Designing a minibinder for an acyl carrier protein

The target is an acyl carrier protein from Actinomycetes, one of a family that carries growing acyl chains between enzymes. The site is a mostly helical surface where hydrophobic side chains lie among acidic ones.

Target sequence: MSPSEILTHLTAILVRVAEVDSAAVTADKSFVEDLDVDSLVLVEAVVVAEDEFGVRISDDDMEHISTVGELVGHIERASSSAAGETGPAEAAGVGAGSAGQA

The starting binder has 77 residues and meets this surface mainly through its second and fourth helices.

Starting sequence: SLRRRAMRPRNIPYISRIFRLLRQAVKEGKVDDLEAALRATIRRVKAEDPSFRVTEEELEELAVDMAERILESIALQ

Predicted complex (target, then binder):
């Protein structure tokens, strides 16, 4: 899933969870400072995103997520390794990451 | 009146952990009084780790707010 696709889906989550304006959600925006999303609402949004993207973002990583783009990056990294993170159903046709082909 | 609500970035890992723990317990039907369970858990984590800095007033408000957000996160899935 590309960063652009992740951002689109994440924007929908933020609209539902935090009632932000979808047009305001861009990668450079800070959750707290720009979108007025407090940390508890951010935790909720991330937990919802984990379920919807099928990924896990560690509690430690949560501390370092301040902007939308940072969260997109964490989701991308957690989900983009086809062999390691989405299950090896396809037997690894992918080299390392490239290789989501396992 | 912002409370900051115990929302300092350094508290995020603790809030995230507690949120996930209680959310899972709710989904499993193991929680009778979610606010009470949250208050107890927040106090326990606060006692275990001084890095989690929450006043008692903030704790009470956080427990209420977390309960609402946990239930919403389950319902909106």
């Amino acid at each position: 899933m590309s960063p652009s696709e992740i951002l689109t889906h994440l924007t929908a989550i933020l609209v539902r969870v935090a009632e932000v304006d979808s047009a305001a959600v861009t990668a450079d925006k800070s959750f707290v400072e720009d979108l007025d999303v407090d940390s508890l609402v951010l935790v909720e949004a991330v937990v919802v995103a984990e379920d919807e993207f099928g990924v896990r973002i560690s509690d430690d990583d949560m501390e370092h997520i301040s902007t939308v783009g940072e969260l997109v990056g964490h989701i991308e990294r957690a989900s983009s390794s086809a062999a390691g993170e989405t299950g090896p159903a396809e037997a690894a046709g992918v080299g390392a990451g490239s290789a989501g082909q396992a | 009146s912002l409370r900051r609500r115990a929302m300092r970035p350094r508290n995020i890992p603790y809030i995230s952990r507690i949120f996930r723990l209680l959310r899972q317990a709710v989904k499993e039907g193991k929680v009778d009084d979610l606010e009470a369970a949250l208050r107890a858990t927040i106090r326990r984590v606060k006692a275990e780790d001084p890095s989690f800095r929450v006043t008692e007033e903030e704790l009470e408000e956080l427990a209420v707010d977390m309960a609402e957000r946990i239930l919403e996160s389950i319902a909106l899935q």

All structures and binding effects here are computed, not measured, and may be mistaken. Each candidate carries mutations in the binder and is compared with the parent, the best design so far.

1. What happens with L to D at position 76 and Q to Y at position 77? These final residues only graze the target's R16 and D51, respectively. The candidate ranks worse. Neither new side chain keeps a steady contact, the pose shifts, and the binder's R69 leaves the target's V41. The shift may matter more than the faint contacts given up.

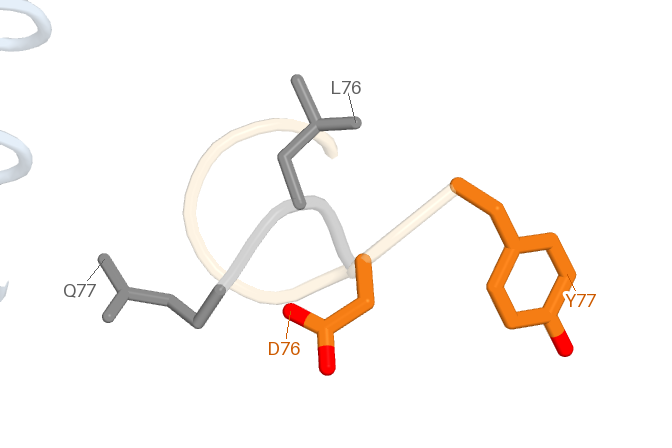
L to D at position 76 and Q to Y at position 77, with old side chains gray, new ones orange, and no target residue (blue in these close-ups) near enough to draw. Throughout, dashed lines are the polar contacts of just the one model drawn; a bond that most other predictions lack is treated as absent in the text.

2. How does the binder fare with S to R at position 73 and L to R at position 76? In helix 4, S73 rests against the target's E44 and makes a backbone hydrogen bond to it, while L76 brushes the target's R16. Predicted affinity decreases. R73 forms a salt bridge with E44 but also nears the positive R16, which may cancel the benefit. R76 finds no steady partner.

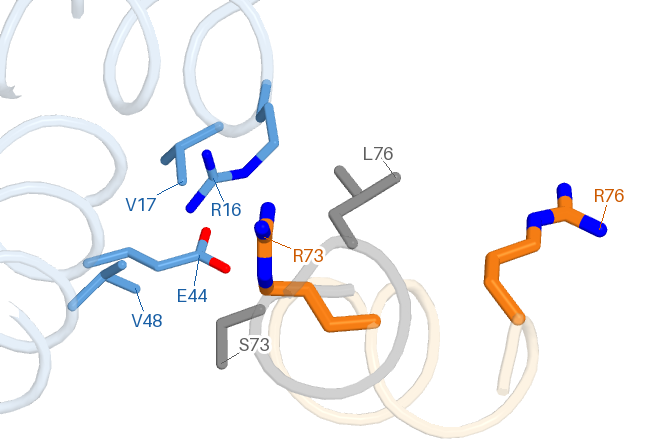
S to R at position 73 and L to R at position 76, with the target's R16, V17, E44 and V48.

3. What about F to E at position 19 and R to H at position 20, in helix 2? F19 lies against the target's L40, V43, E44 and V47. R20 touches the target's V47, forms salt bridges with E50 and D59, and hydrogen-bonds to the backbone of I57. This candidate ranks far worse, and its pose is too uncertain to interpret. Plausibly, glutamate suits neither hydrophobic neighbors nor E44, and histidine lacks arginine's reach and reliable charge.

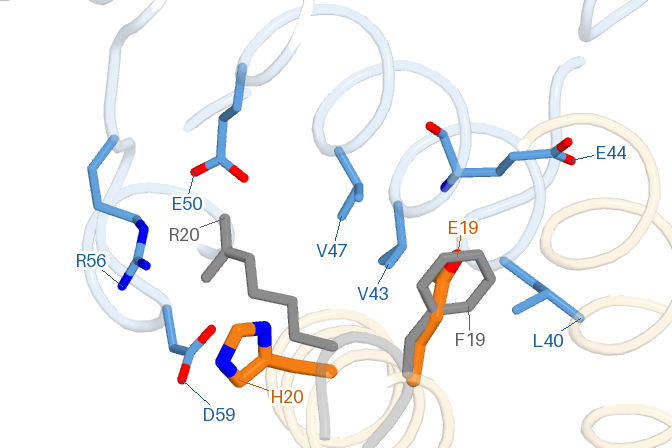
F to E at position 19 and R to H at position 20, overlaid on the parent's pose near the target's V43, E44, V47 and E50.

4. Does anything change with R to Y at position 3 and D to H at position 49? Neither R3, in helix 1, nor D49, in a loop, steadily touches the target. Predicted affinity increases, and this candidate becomes the parent. Y3 settles against the target's D38, while H49 stays out of the interface. The added contact is a likely reason, though removing D49's negative charge could also help against an acidic target.

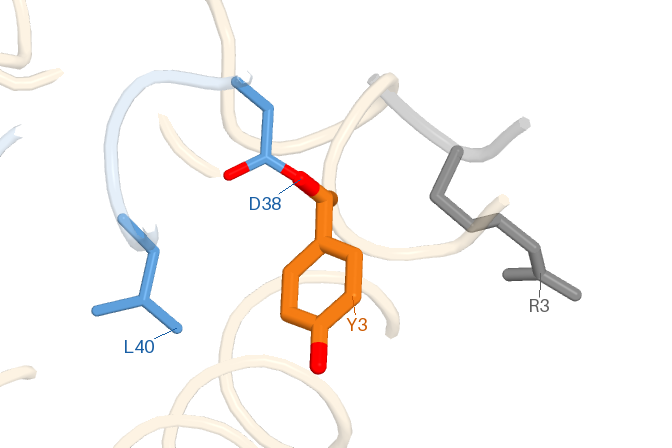
R to Y at position 3, with the target's D38 and L40.

5. What follows from S to A at position 16 and D to A at position 65? S16, in helix 2, touches the target's V43, D59 and M62 and hydrogen-bonds to D59. D65, in helix 4, grazes the target's L40. The candidate ranks better, so both mutations carry forward in a new parent. Of serine's partners, A16 keeps only M62, and A65 still grazes L40. Elsewhere, the binder's Y3 gains a hydrogen bond to D38 and its I12 reaches V43. Alanine favors helices and suits hydrophobic neighbors, which may explain a gain from either position.

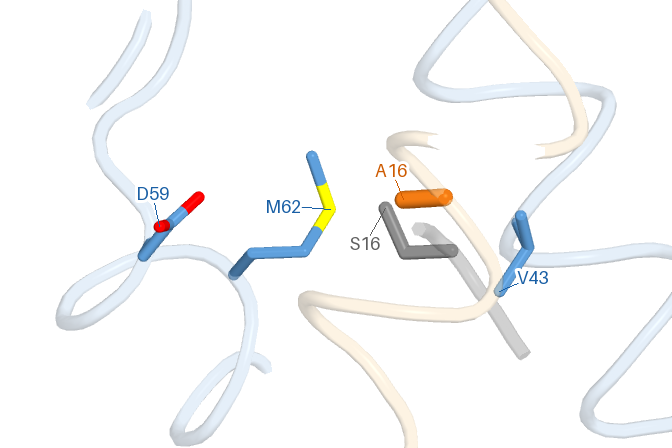
S to A at position 16, with the target's V43, D59 and M62.

6. How do A to G at position 16 and F to L at position 19 compare with this parent? A16 contacts the target's M62, and F19 covers V43, E44 and V47. The pair ranks worse. G16 loses M62 and only skims V43 and V47, while L19 no longer reaches V47. Both side chains shrink, probably loosening the fit, and glycine may also weaken the helix.

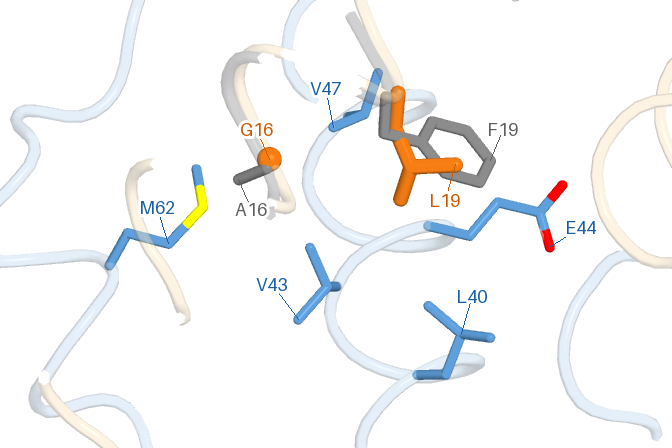
A to G at position 16 and F to L at position 19, with the target's V43, E44, V47 and M62.

7. What comes of P to N at position 9 and R to F at position 20? P9, early in helix 2, brushes the target's E63. R20 now lies against the target's V47 and like-charged R56 and pairs with E50. Predicted affinity decreases sharply, and no reliable pose emerges. Phenylalanine cannot form the salt bridge, making position 20 the likelier cause, although N9 may contribute.

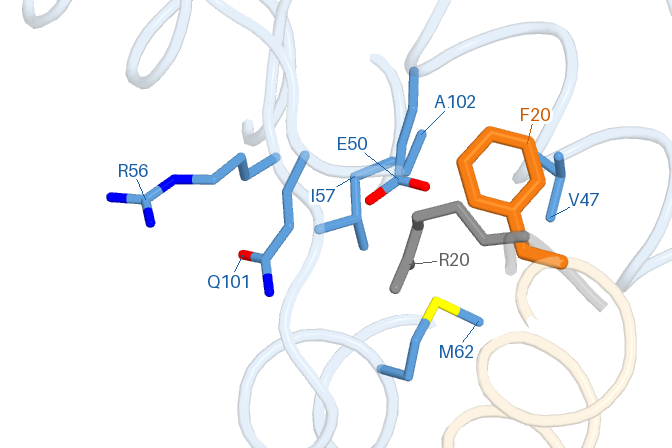
R to F at position 20, with the target's V47, E50, R56 and I57.

8. What is the effect of P to H at position 9 and R to E at position 10? Both old residues lightly touch the target's E63. The ranking is essentially unchanged, and the parent stays. H9 rests more fully on E63, while E10 still only grazes it. That even a charge reversal is tolerated suggests these positions lie at the margin of the interface.

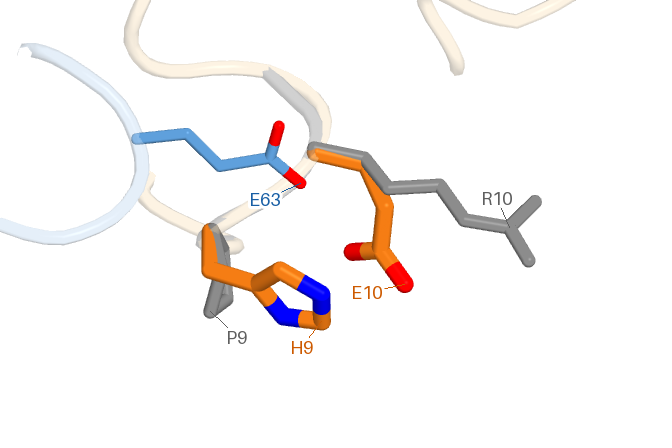
P to H at position 9 and R to E at position 10, with the target's E63.

9. Where do R to H at position 20 and R to F at position 69 lead? R20 pairs with the target's E50. R69, in helix 4, lies along the target's L40, V41 and E44, with a salt bridge to E44 and a hydrogen bond to the backbone of V17. The result ranks far worse, with no trustworthy pose. Replacing R20 is again the suspect, but this candidate alone cannot separate the mutations.

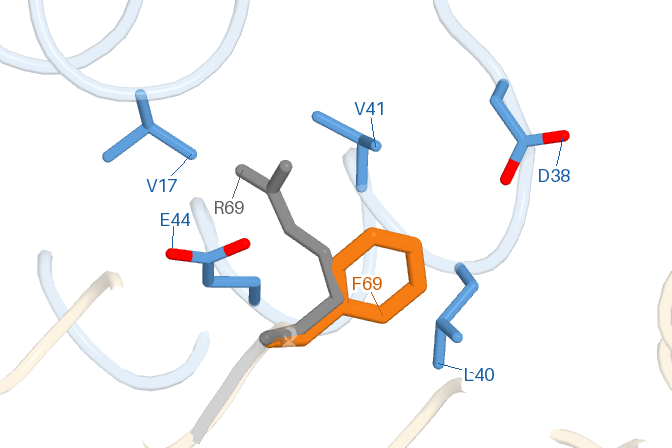
R to F at position 69, overlaid on the parent's pose near the target's V17, L40, V41 and E44.

10. How does the design respond to Y to R at position 3 and P to R at position 13? Y3 hydrogen-bonds to the target's D38 and leans on D38 and L40. P13, in helix 2, sits against the target's D59 and E63. There is a large decrease in predicted affinity. R13 forms salt bridges with the target's D60 and E63, but R3 has no steady contact, and the binder's R20 slips off V47 and R56. The new charge pairs apparently do not make up for the lost packing.

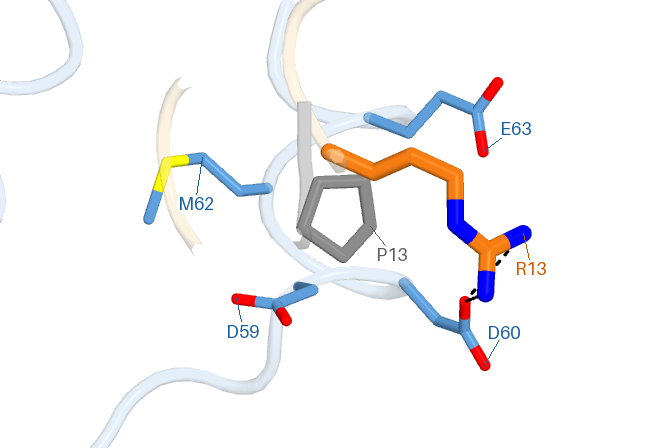
P to R at position 13, with the target's D59, D60, M62 and E63.

11. What if the mutations are F to W at position 19 and K to R at position 27? F19 covers the target's V43, E44 and V47, and K27, further along helix 2, forms a salt bridge with D51. This candidate ranks worse. W19 loses V43, and R27 does not keep the bridge. Both swaps preserve the general chemistry, so shape may be what matters here.

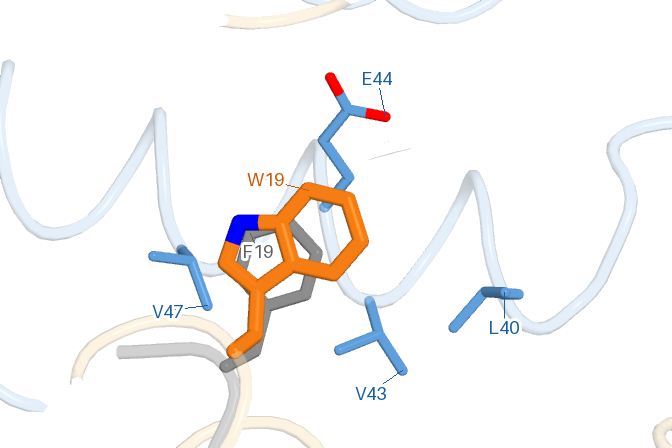
F to W at position 19, with the target's L40, V43, E44 and V47.

12. What do R to M at position 17 and S to P at position 73 do? R17, in helix 2, forms a salt bridge with the target's D59, and S73 rests on E44. Predicted affinity decreases. Neither replacement holds a steady contact, and the binder's F19 leaves V43. Methionine has no charge to offer D59, and proline probably disturbs the end of helix 4.

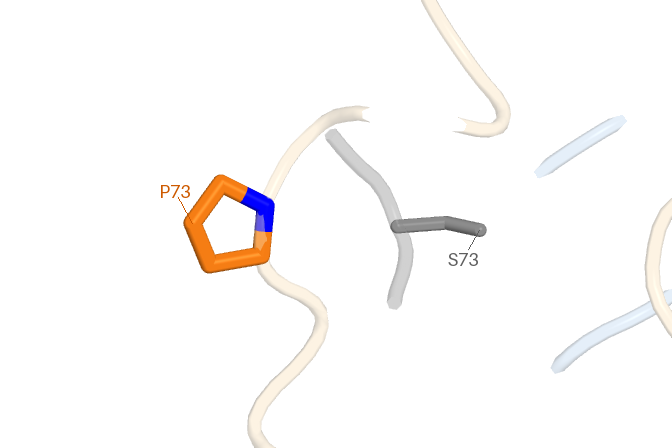
S to P at position 73, with no target residue near enough to draw.

13. What results from I to Y at position 12 and R to F at position 69? I12, in helix 2, contacts the target's V43 and M62, while R69 spans V17, L40, V41 and E44. The candidate ranks about level with the parent, which stays. Y12 keeps both hydrophobic partners. F69 keeps L40 and V41 but gives up the polar bonds, perhaps offset by the binder's F19 and L62 closing onto L40. This tolerance of F69 points to position 20 as the main problem in candidate 9.

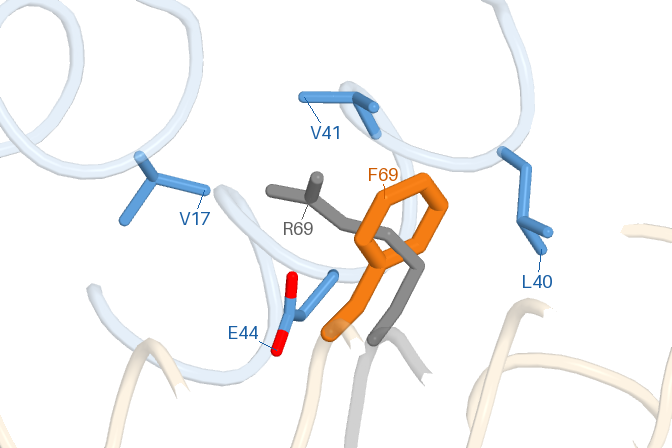
R to F at position 69, with the target's V17, L40, V41 and E44.

14. How about Y to V at position 3 and R to H at position 69? Y3 touches the target's D38 and L40, and R69's contacts include the salt bridge with E44. Predicted affinity holds roughly steady, and the parent is kept. V3 merely brushes L40, while H69 lies against L40 and hydrogen-bonds to E44. Histidine seems an adequate stand-in, and tyrosine's contacts at position 3 appear dispensable in this pairing.

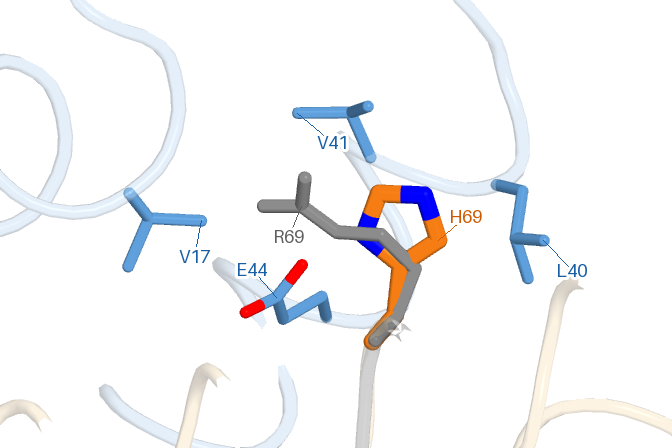
R to H at position 69, with the target's V17, L40, V41 and E44.

15. What happens with A to P at position 16 and R to K at position 17? A16 touches the target's M62, and R17 pairs with D59. The candidate ranks far worse. P16 contacts V43 and M62, but the binder's I12 loses both, and K17 hardly reaches D59. A proline within helix 2 likely distorts it, and the lost salt bridge may add to the cost.

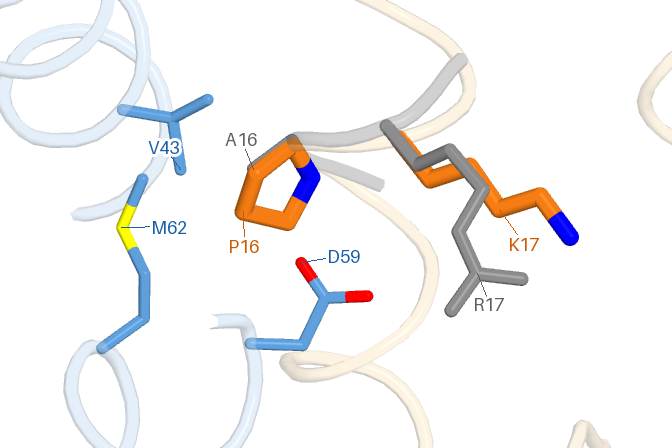
A to P at position 16 and R to K at position 17, with the target's V43, D59 and M62.

16. How does the binder fare with Y to R at position 3 and I to A at position 12? Y3 meets the target's D38 and L40, and I12 meets V43 and M62. Predicted affinity decreases steeply. R3 only grazes D38 despite their opposite charges, and A12 keeps M62 alone. The binder's F19 also loses V43, and its K27 loses D51. Alanine is probably too small here. Given that V3 was tolerated, any cost at position 3 may come from gaining arginine more than from losing tyrosine.

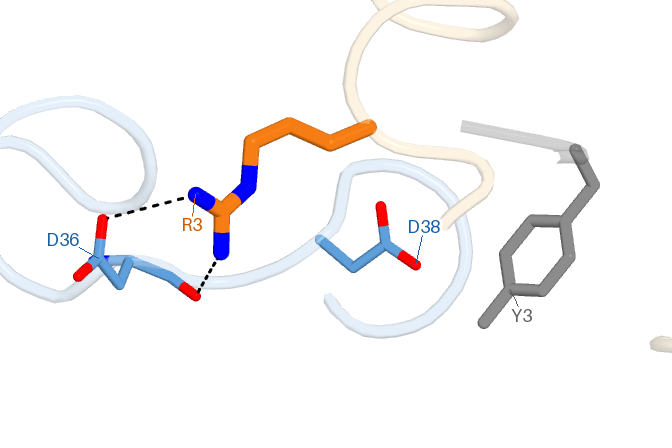
Y to R at position 3, with the target's D36 and D38.

17. What follows from A to H at position 65 and M to Q at position 66? In helix 4, A65 skims the target's L40 and M66 sits against it. The pair ranks far worse. Both new residues contact L40, but the binder's R69 stops packing against L40 and E44, and its S73 leaves E44. Polar groups are probably poor partners for leucine, and the bulkier histidine may crowd the helix.

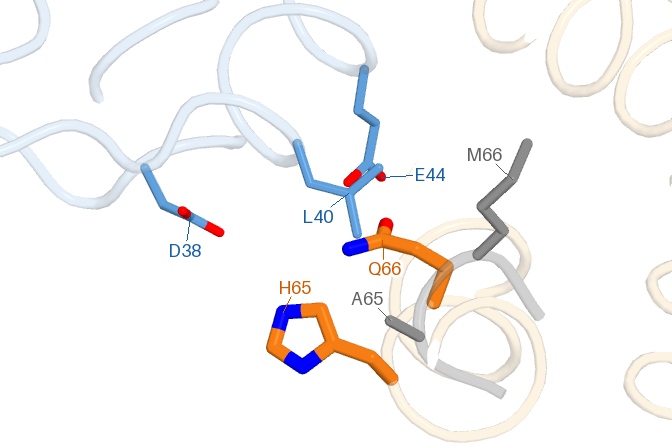
A to H at position 65 and M to Q at position 66, with the target's D38, L40 and E44.

The best design overall is candidate 5, which ranks far better than the start and has a confidently predicted interface. It carries R to Y at position 3, S to A at position 16, D to H at position 49 and D to A at position 65.

Final sequence: SLYRRAMRPRNIPYIARIFRLLRQAVKEGKVDDLEAALRATIRRVKAEHPSFRVTEEELEELAVAMAERILESIALQ

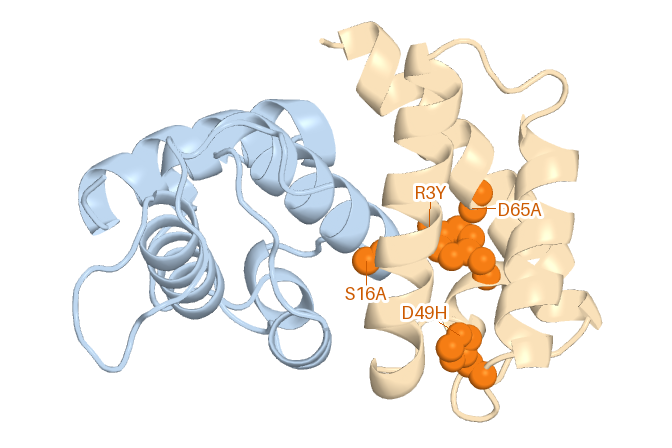
The final complex, with the target pale blue, the binder pale orange and the side chains that differ from the start as orange spheres.

Mutations always came in pairs, so each position's role is an inference. The predictions favor an intact helix 2 covering the target's V43, V47 and M62, with a sizeable hydrophobic or aromatic residue at binder position 12, alanine at 16 and phenylalanine at 19. Around that patch they favor positive residues facing the target's acids: R17 for D59, R23 and K27 for D51, and above all R20 for E50, since every candidate lacking R20 loses its reliable pose.

On helix 4, the predictions favor nonpolar A65 and M66 beside the target's L40, and serine at 73 against E44. Binder position 69 accepts arginine, histidine or phenylalanine in the pairings tried, position 3 accepts tyrosine or valine, and positions 9 and 10 tolerate change. The predictions weigh against arginine at 3, glycine or proline at 16, proline at 73, charged residues at 19 or 76, and new salt bridges that come at the expense of packing.